# Editing an antibody Fv against a DUF1249 domain-containing protein

The target was a DUF1249 domain-containing protein from a Gammaproteobacteria bacterium.

Target sequence: MQSNYQFKLLNFNHLMQLYETNYCMIIRLLREKSMNKKPTSIKFSNHTLHYEPVSESKYTSIFKLYYKYWNDSSCNGEYHIKPHLIFTLYKDAKILDVQSLSQHQKFEDSINNKIKINLSIFKWLKSIISKPYIFQ

Starting Fv, numbered sequentially along each chain: VH: DVQLKQSGPGLVQPSQSLSITCTVSGFSLTSYAVHWVRQSPGKGLEWLGVIESDGKTDYNAAFISRLTISKDNSKSQVFFKMNSLQANDTGIYYCGRLGDDDPIDYWGQGTSVTVSS VL: DIQMTQTTSSLSASLGDRVTISCRASQDVLMDANWYQQKPDGTVKLLIYYAFVLQSGVPSRFSGSGSGTDYSLTISNLEQEDIATYFCQQGDKYPWTFGGGTKLEIK

The two are predicted to dock like this:
């Protein structure tokens, strides 16, 4: 096994690489210049991805990105959203970070957990941008 | 135990057709895509195409006019057919499973194909 | 089409050495760079995917790094079984494309 110092440096570099790559994918998906800071639907052939801005500042964009699902199991049916995540796009650092929307579900702050989460986001974003889509 | 077993080596005359069967075990063709890749002396490794779990296909544009990939889910078999072979089609032809994380994670043993000029 | 370039076609090293094999993409492939090992008998095995993720069952002496257009595979503590040809591949866009390969021999 590598020393703890060398192990932490390798994992930190991988996490930074994911933050930066996820930023690039979000910019490609949202085409930063064309986004007007309003809720937007991104339509694919068989589903719709929803962009919901939360806050905007000179250096930072905070937003949600999710699907809606109709659930008929309740009395009147209702929409559920998934995933339950909030994204922070740091414009000056050119990185994307992700956090849980639930106060009851904290991410563990270990570098390994952050890598796992951001690798999952990476896979999800890649699957999104690999398909043709239209803004609405 | 995931395996992809290909039909044996082939000698093909120019302008003839190549047929390879990839028989899979340890996974379902209804759950995983299968890709085809060849290796030739002149061009190295080339991606040829894919058959998705739902049966949709996508082909490298260089081969689309003469390549057909199909499957039989109940027999766990993927079929590769390429028409109008020429000498530069000589090489080793592989089938491979698309993994859960999207790269080809298991490869067949390869089928050596020789096209005499 | 995205071109993947491995400038080193063959490499000779001693047992126990550390070697690095480089691969360059003609455009940004967003970390979707994978590494395969082809043994002399023609069998092919996935080693690394998404630039740095080690495939299950692959020894930890293999590692990957890189982003954007520049990627590398590192093998530490070379063993006799590492005699093989190593290929990079981009999975960002169809058609998937491969590097020309680097043949590793052990002195």
């Amino acid at each position: 096994m590598q020393s703890n110092y060398q192990f932490k440096l390798l994992n930190f570099n991988h996490l930074m690489q994911l933050y930066e790559t996820n930023y690039c994918m979000i910019i490609r998906l949202l085409r930063e210049k064309s986004m007007n800071k309003k809720p937007t639907s991104i339509k694919f052939s068989n589903h719709t991805l929803h962009y919901e801005p939360v806050s905007e500042s000179k250096y930072t964009s905070i937003f949600k990105l999710y699907y809606k699902y109709w659930n008929d199991s309740s009395c009147n049916g209702e929409y559920h959203i998934k995933p339950h995540l909030i994204f922070t796009l740091y414009k000056d650092a050119k990185i994307l970070d992700v956090q849980s929307l639930s106060q009851h579900q904290k991410f563990e702050d270990s570098i390994n957990n952050k890598i796992k989460i951001n690798l999952s986001i990476f896979k999800w974003l890649k699957s999104i941008i690999s398909k043709p889509y239209i803004f609405q | 135990d995931v395996q992809l077993k290909q039909s044996g080596p082939g000698l093909v005359q120019p302008s003839q057709s190549l047929s390879i069967t990839c028989t899979v075990s340890g996974f379902s063709l209804t759950s995983y895509a299968v890709h085809w890749v060849r290796q030739s002396p002149g061009k190295g490794l080339e991606w040829l195409g894919v058959i998705e779990s739902d049966g949709k296909t996508d082909y490298n544009a260089a081969f689309i006019s003469r390549l057909t990939i199909s499957k039989d889910n109940s027999k766990s078999q993927v079929f590769f057919k390429m028409n109008s072979l020429q000498a530069n089609d000589t090489g080793i032809y592989y089938c491979g499973r698309l993994g859960d994380d999207d790269p080809i994670d298991y490869w067949g043993q390869g089928t050596s194909v020789t096209v005499s000029s | 089409d995205i071109q993947m370039t491995q400038t080193t076609s063959s490499l000779s090293a001693s047992l126990g050495d550390r070697v690095t094999i480089s691969c360059r993409a003609s455009q940004d492939v967003l970390m979707d760079a994978n590494w395969y090992q082809q043994k002399p008998d023609g069998t092919v095995k996935l080693l690394i995917y998404y630039a740095f993720v080690l495939q299950s069952g692959v020894p930890s002496r293999f590692s990957g790094s890189g982003s954007g257009t520049d990627y590398s595979l590192t093998i530490s503590n070379l063993e006799q079984e590492d005699i093989a040809t190593y290929f990079c591949q981009q999975g960002d866009k169809y058609p998937w494309t491969f590097g020309g390969g680097t043949k590793l021999e052990i002195k």

All structures and outcomes below are unverified predictions from a structural model, not measurements.

## VH K56D, VH L98E and VL D92F

Together, VH K56D, VH L98E and VL D92F were predicted to be tolerated, without improving on the start, which remained the working design. Neither VH position engaged the target consistently, before or after. In CDR-L3, Asp92 had formed a salt bridge with target Lys126, whereas phenylalanine lay against target Arg28, perhaps offsetting that loss. VL Leu30 also lost touch with target Thr21.

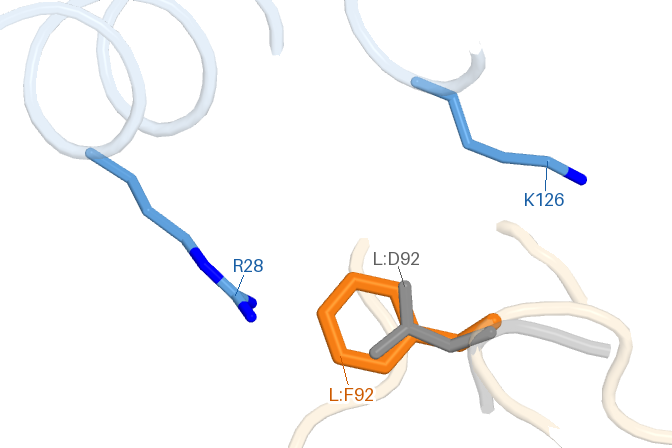
VL D92F near target Arg28 and Lys126, with the old side chain gray, the new one orange and target residues blue. Throughout, dashed lines are the polar contacts of just the one model drawn; some don't hold up in repeat predictions, and the text doesn't count them.

## VL D32E

VL D32E was predicted to impair binding severely and was discarded. Asp32, in CDR-L1, had rested against target Lys126 and formed a salt bridge with it; the variant could not be placed reliably. Since glutamate keeps the charge and adds one methylene, the precise reach of the carboxylate probably mattered.

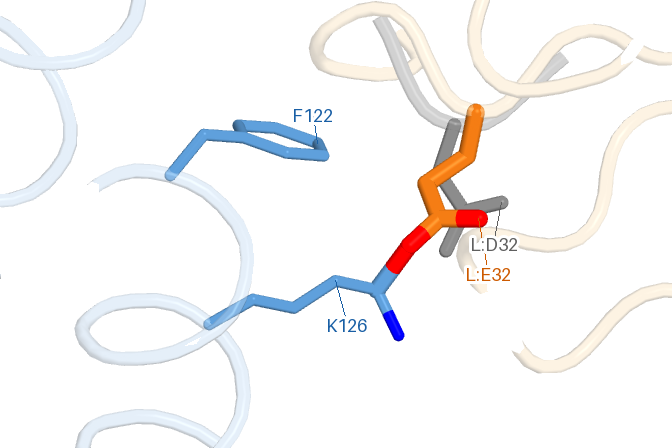
VL D32E beside target Phe122 and Lys126.

## VL D32Y

VL D32Y was also expected to hurt badly and was dropped. No dependable complex emerged. Tyrosine removed the charge that paired with target Lys126 and introduced a ring that may have been too bulky.

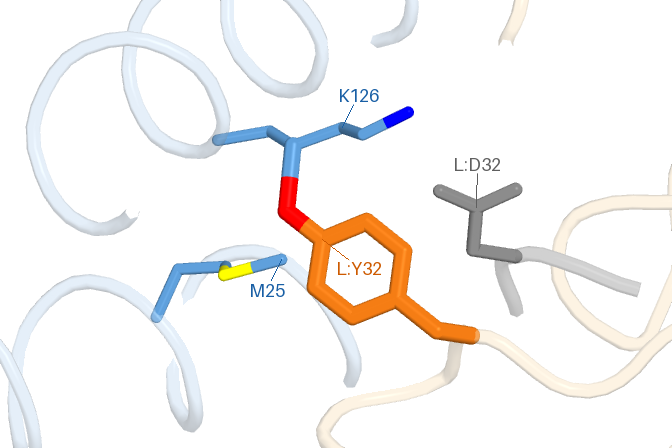
VL D32Y with target Met25 and Lys126.

## VL L30V, D32S and Y50R

The combination of VL L30V, D32S and Y50R was predicted to be highly damaging and was rejected, its binding mode uncertain. Leu30 had touched target Thr21 and Met25, while Tyr50, in CDR-L2, had covered target Leu119, Phe122 and Lys123. The edits shortened one hydrophobic side chain, removed the Asp32 charge and put a cation beside a lysine-bearing surface. Any of these could have been responsible.

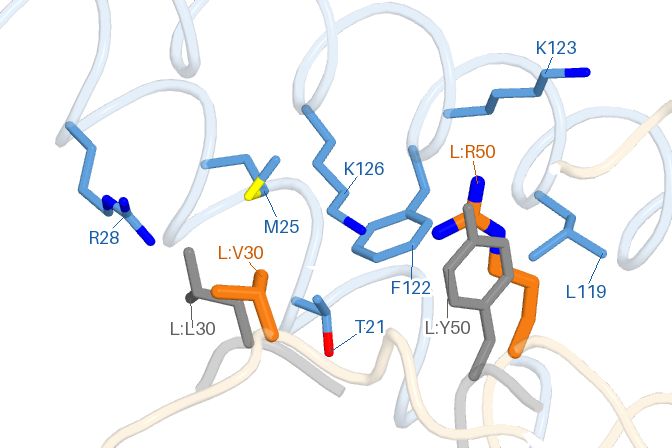
VL L30V and Y50R among target Thr21, Met25, Arg28, Leu119, Phe122, Lys123 and Lys126.

## VL D92K

VL D92K was predicted to weaken binding greatly and was set aside. Its position on the target was unresolved. Phenylalanine had been accommodated here in the first round, so repulsion from target Lys126 and Arg28 seemed a better explanation than loss of the salt bridge alone.

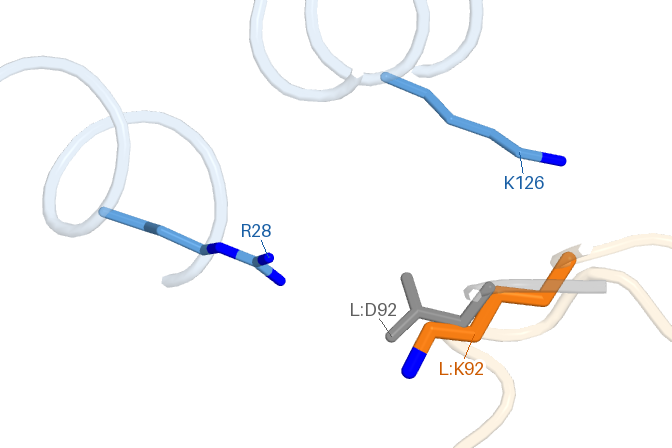
VL D92K near target Arg28 and Lys126.

## VH D101S

VH D101S was expected to make little difference and was not adopted. In CDR-H3, the salt bridge from Asp101 to target Lys123 became a hydrogen bond from serine. A neutral polar partner apparently sufficed for this lysine.

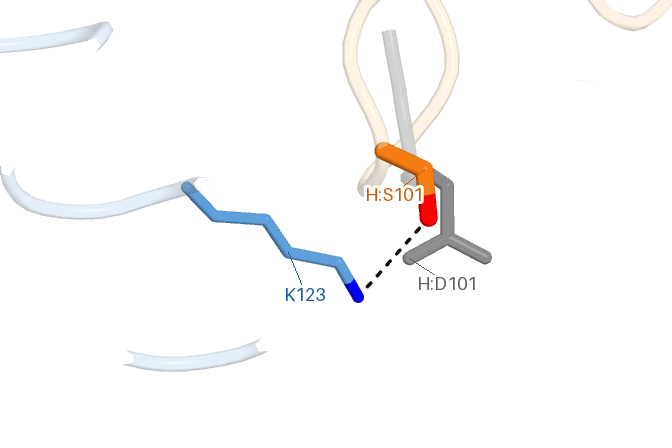
VH D101S beside target Lys123.

## VL M31A

VL M31A was predicted to be very damaging and was not kept. Met31, in CDR-L1, had contacted target Gln17, Leu18, Thr21 and Phe122, spanning two helical segments. Alanine gave no reliable complex, possibly because it gave up this packing and offered no polar interaction in return.

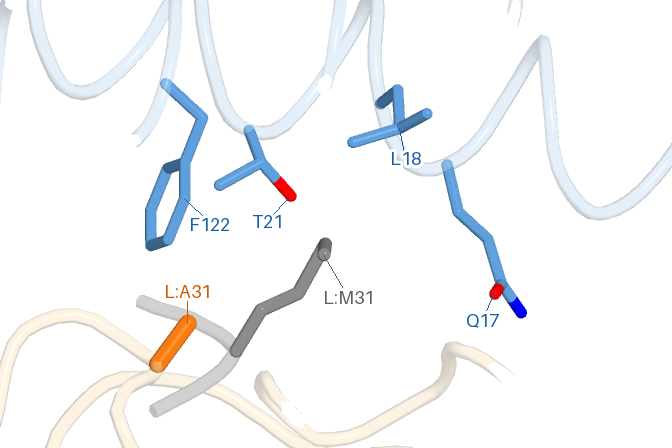
VL M31A among target Gln17, Leu18, Thr21 and Phe122.

## VL L30M and Y50F

Paired, VL L30M and Y50F were predicted to be tolerated, leaving the working design unchanged. Met30 reached target Cys24 and Arg28 instead of Thr21 and Met25. Phe50 retained target Leu119 and Phe122 and exchanged Lys123 for Leu18 and Thr21. VL Asp32 shifted its packing from target Lys126 to Phe122, and VL Asp92 gained a salt bridge to target Arg28, while VH Asp101 lost its own. Gains and losses seemingly balanced.

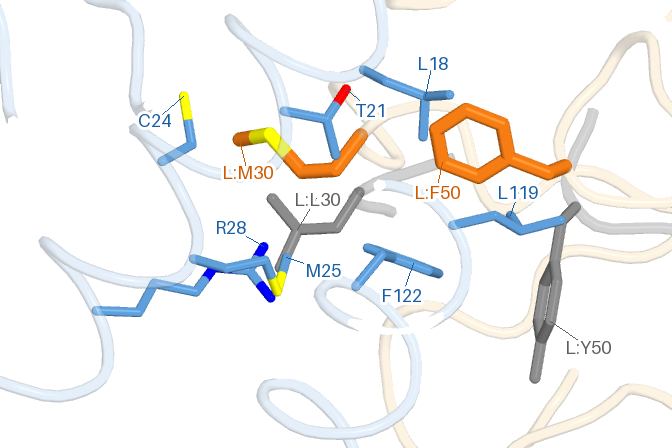
VL L30M and Y50F with target Leu18, Thr21, Cys24, Met25, Arg28, Leu119 and Phe122.

## VL L30E and D92F

VL L30E with D92F was expected to hurt considerably and was discarded, having yielded no trustworthy placement. Because D92F had been tolerated in other company, suspicion fell on the charge replacing Leu30 beside target Thr21 and Met25, although that edit was never isolated.

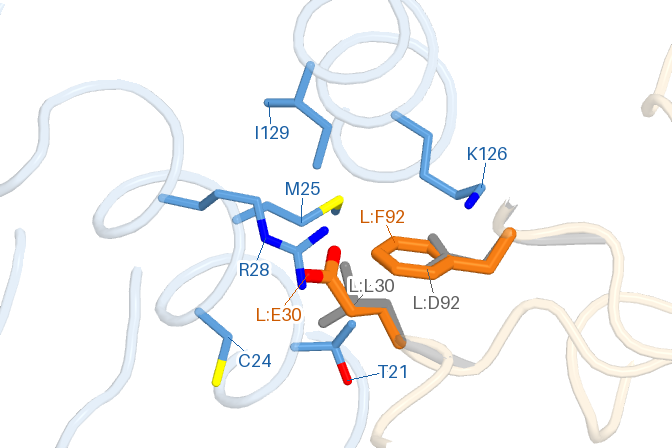
VL L30E and D92F, laid onto the earlier design's pose, near target Thr21, Cys24, Met25, Arg28, Lys126 and Ile129.

## VL F52L

VL F52L was predicted to impair binding sharply and was rejected. Phe52, in CDR-L2, had lain against target His14 and Leu18; with leucine, the arrangement of the complex was uncertain. Hydrophobicity alone seemed insufficient, suggesting a need for the broad, flat ring.

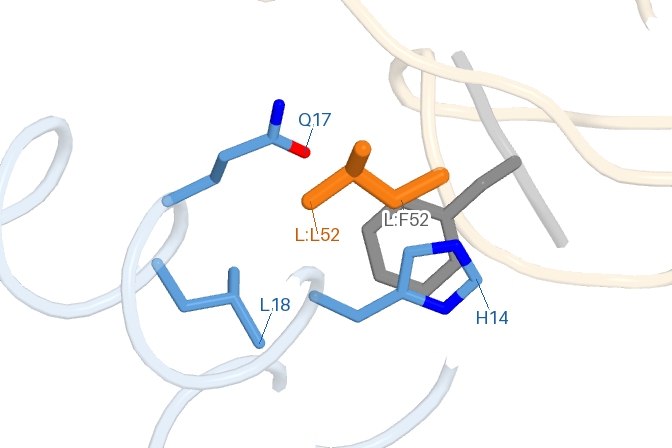
VL F52L beside target His14, Gln17 and Leu18.

## VH D58Y

VH D58Y was predicted to improve binding and entered the working design. Asp58, in CDR-H2, had made no lasting contact, whereas tyrosine reached target Tyr133, plausibly extending the interface through aromatic packing. The Fv also moved: VL Asp92 gained a salt bridge with target Arg28, and VL Leu30 left target Thr21. The benefit may therefore have been partly indirect.

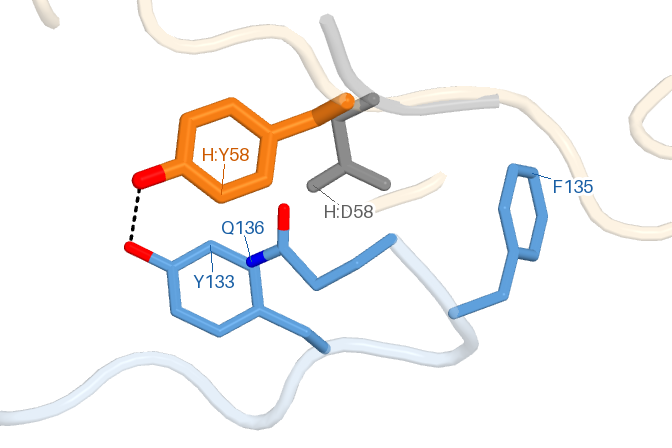
VH D58Y near target Tyr133, Phe135 and Gln136.

## VH D102L and VL M31S

VH D102L and VL M31S were jointly predicted to be advantageous, and both were carried forward. In CDR-H3, Asp102 had only grazed target Lys123, but leucine lay against Lys123 and Lys126, whose long aliphatic stems can suit a hydrophobic partner. VL Ser31 gave up methionine's contacts with target Leu18 and Thr21, but stayed against Gln17 and hydrogen-bonded to it, as alanine's side chain could not.

As the Fv resettled, the VL Leu30 backbone hydrogen-bonded to target Thr21, and VL Tyr50 to the target Gln17 backbone. VL Asp32 gained contact with target Phe122, while VL Phe52 lost target Leu18. Neither edit could be credited separately.

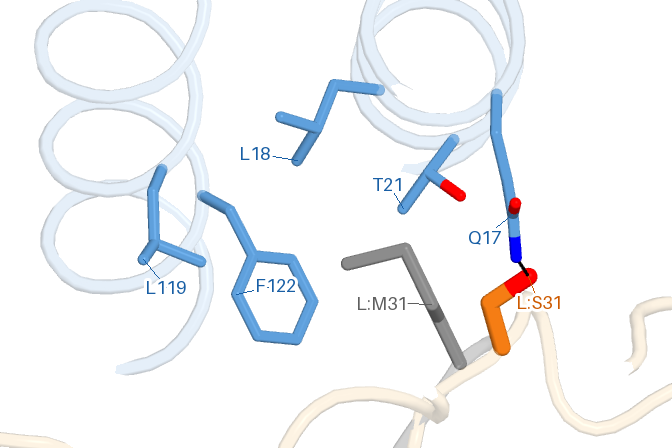
VL M31S among target Gln17, Leu18, Thr21, Leu119 and Phe122.

## VH Y58Q and VL Y94E

VH Y58Q plus VL Y94E was expected neither to help nor to hurt appreciably and was not retained. VH Tyr58 had by now been touching target Lys131 and Tyr133; in a shifted complex, glutamine instead hydrogen-bonded to the target Ser130 backbone. In CDR-L3, Glu94 lost tyrosine's contacts with target Lys131 and Pro132. This region apparently accepted polar contact in place of aromatic packing.

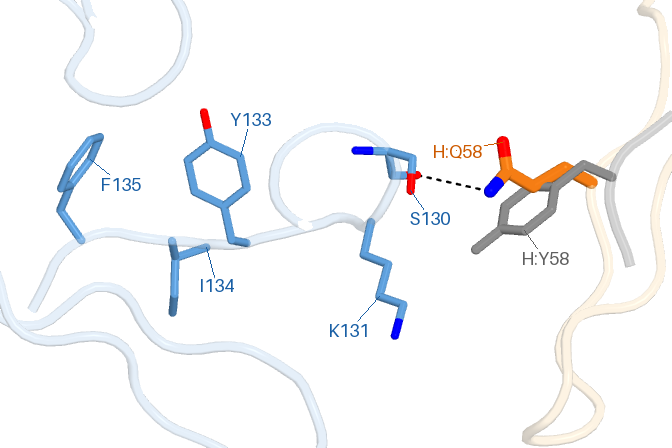
VH Y58Q near target Ser130, Lys131, Tyr133, Ile134 and Phe135.

## VL D92T

VL D92T was predicted to impair binding and was dropped. Aspartate had paired with target Arg28, which the uncharged threonine merely brushed. In the working design's current orientation, that salt bridge appeared to be valuable.

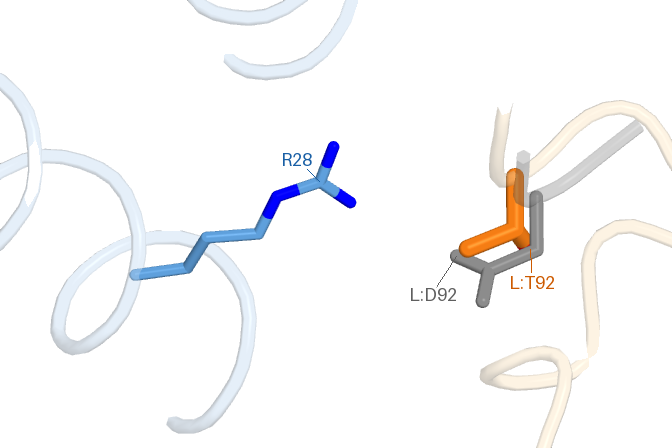
VL D92T beside target Arg28.

## VH Y58N and VL D92F

VH Y58N combined with VL D92F was expected to hurt, so the working design stood. The complex rearranged, VH Asn58 lost tyrosine's contacts with target Lys131 and Tyr133, and VL Phe92 only skimmed target Arg28. Unlike in the first round, phenylalanine offered little to replace a salt bridge, though either edit could have contributed.

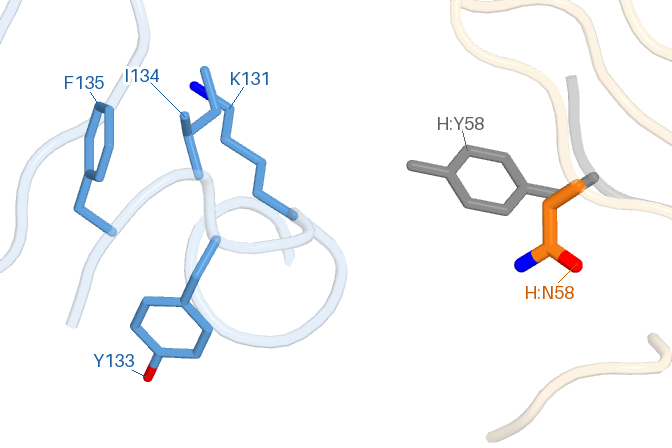
VH Y58N near target Lys131, Tyr133, Ile134 and Phe135.

## VL Y94W

VL Y94W was predicted to be tolerated, but was not taken up. Tryptophan kept tyrosine's contacts with target Lys131 and Pro132 and added Tyr133. The wider contact brought no evident gain, consistent with a permissive edge of the interface.

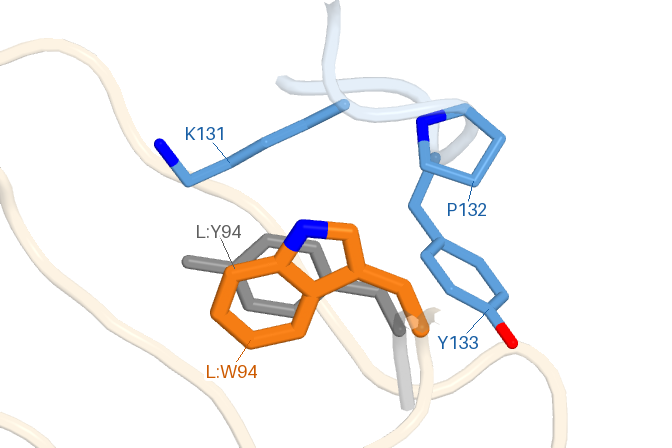
VL Y94W with target Lys131, Pro132 and Tyr133.

## VH P103V, VL Y49W and VL K93R

VH P103V, VL Y49W and VL K93R together were predicted to improve binding and were adopted. In the VL framework, Tyr49 had scarcely reached target Leu119, whereas the larger tryptophan covered Leu119 and Lys123. VH position 103 made no persistent contact with either side chain, but the adjacent Leu102 gained a backbone hydrogen bond to target Lys126, perhaps because removing proline freed the loop. VL Arg93, like the lysine before it, left a positive charge near target Arg28, so its contacts explained no gain. The individual contributions remained unresolved.

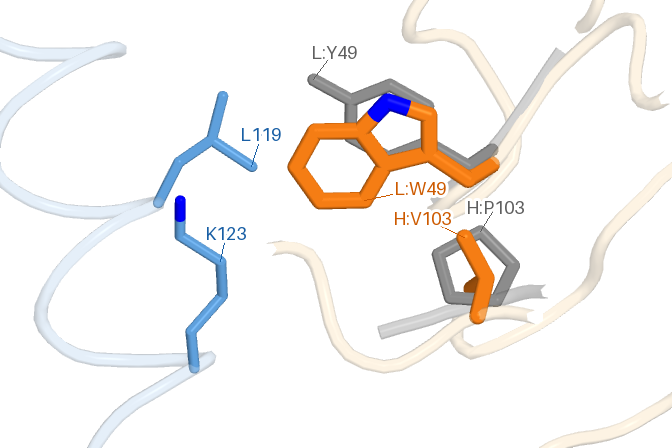
VL Y49W and VH P103V with target Leu119 and Lys123.

## The resulting design

The best design carried VH D58Y, D102L and P103V with VL M31S, Y49W and K93R. It was predicted to bind far better than the start, through a confidently modelled interface.

Final sequence: VH: DVQLKQSGPGLVQPSQSLSITCTVSGFSLTSYAVHWVRQSPGKGLEWLGVIESDGKTYYNAAFISRLTISKDNSKSQVFFKMNSLQANDTGIYYCGRLGDDLVIDYWGQGTSVTVSS VL: DIQMTQTTSSLSASLGDRVTISCRASQDVLSDANWYQQKPDGTVKLLIWYAFVLQSGVPSRFSGSGSGTDYSLTISNLEQEDIATYFCQQGDRYPWTFGGGTKLEIK

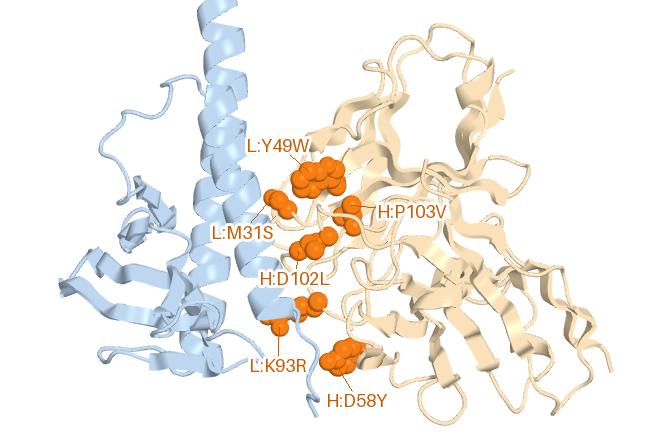
The whole final complex, with the target pale blue, the binder pale orange and side chains differing from the start as orange spheres.

## What the predictions favored

The interface rested mainly on two helical stretches of the target, His14 to Arg28 and Leu119 to Ser127. The predictions favored aromatic rings over their hydrophobic surface: VL Phe52 at target His14, VL Tyr50 across target Leu18, Thr21, Leu119 and Phe122, and, within a combination, VL Trp49 at target Leu119 and Lys123. Hydrophobic VL Leu30 suited target Cys24 and Met25. VL Ser31, hydrogen-bonded to target Gln17, was favored alongside VH Leu102 against the target's lysine stems.

Among charged contacts, the predictions favored aspartate specifically at VL 32 for target Lys126, and an acid at VL 92 for target Arg28. Target Lys123 accepted either aspartate or serine at VH 101. The target segment around Pro132 was more accommodating, although tyrosine at VH 58 was preferred to aspartate.

The changes to avoid were a longer or bulkier side chain at VL 32, lysine or threonine at VL 92, alanine at VL 31, leucine at VL 52 and, less certainly, a charge at VL 30 or 50.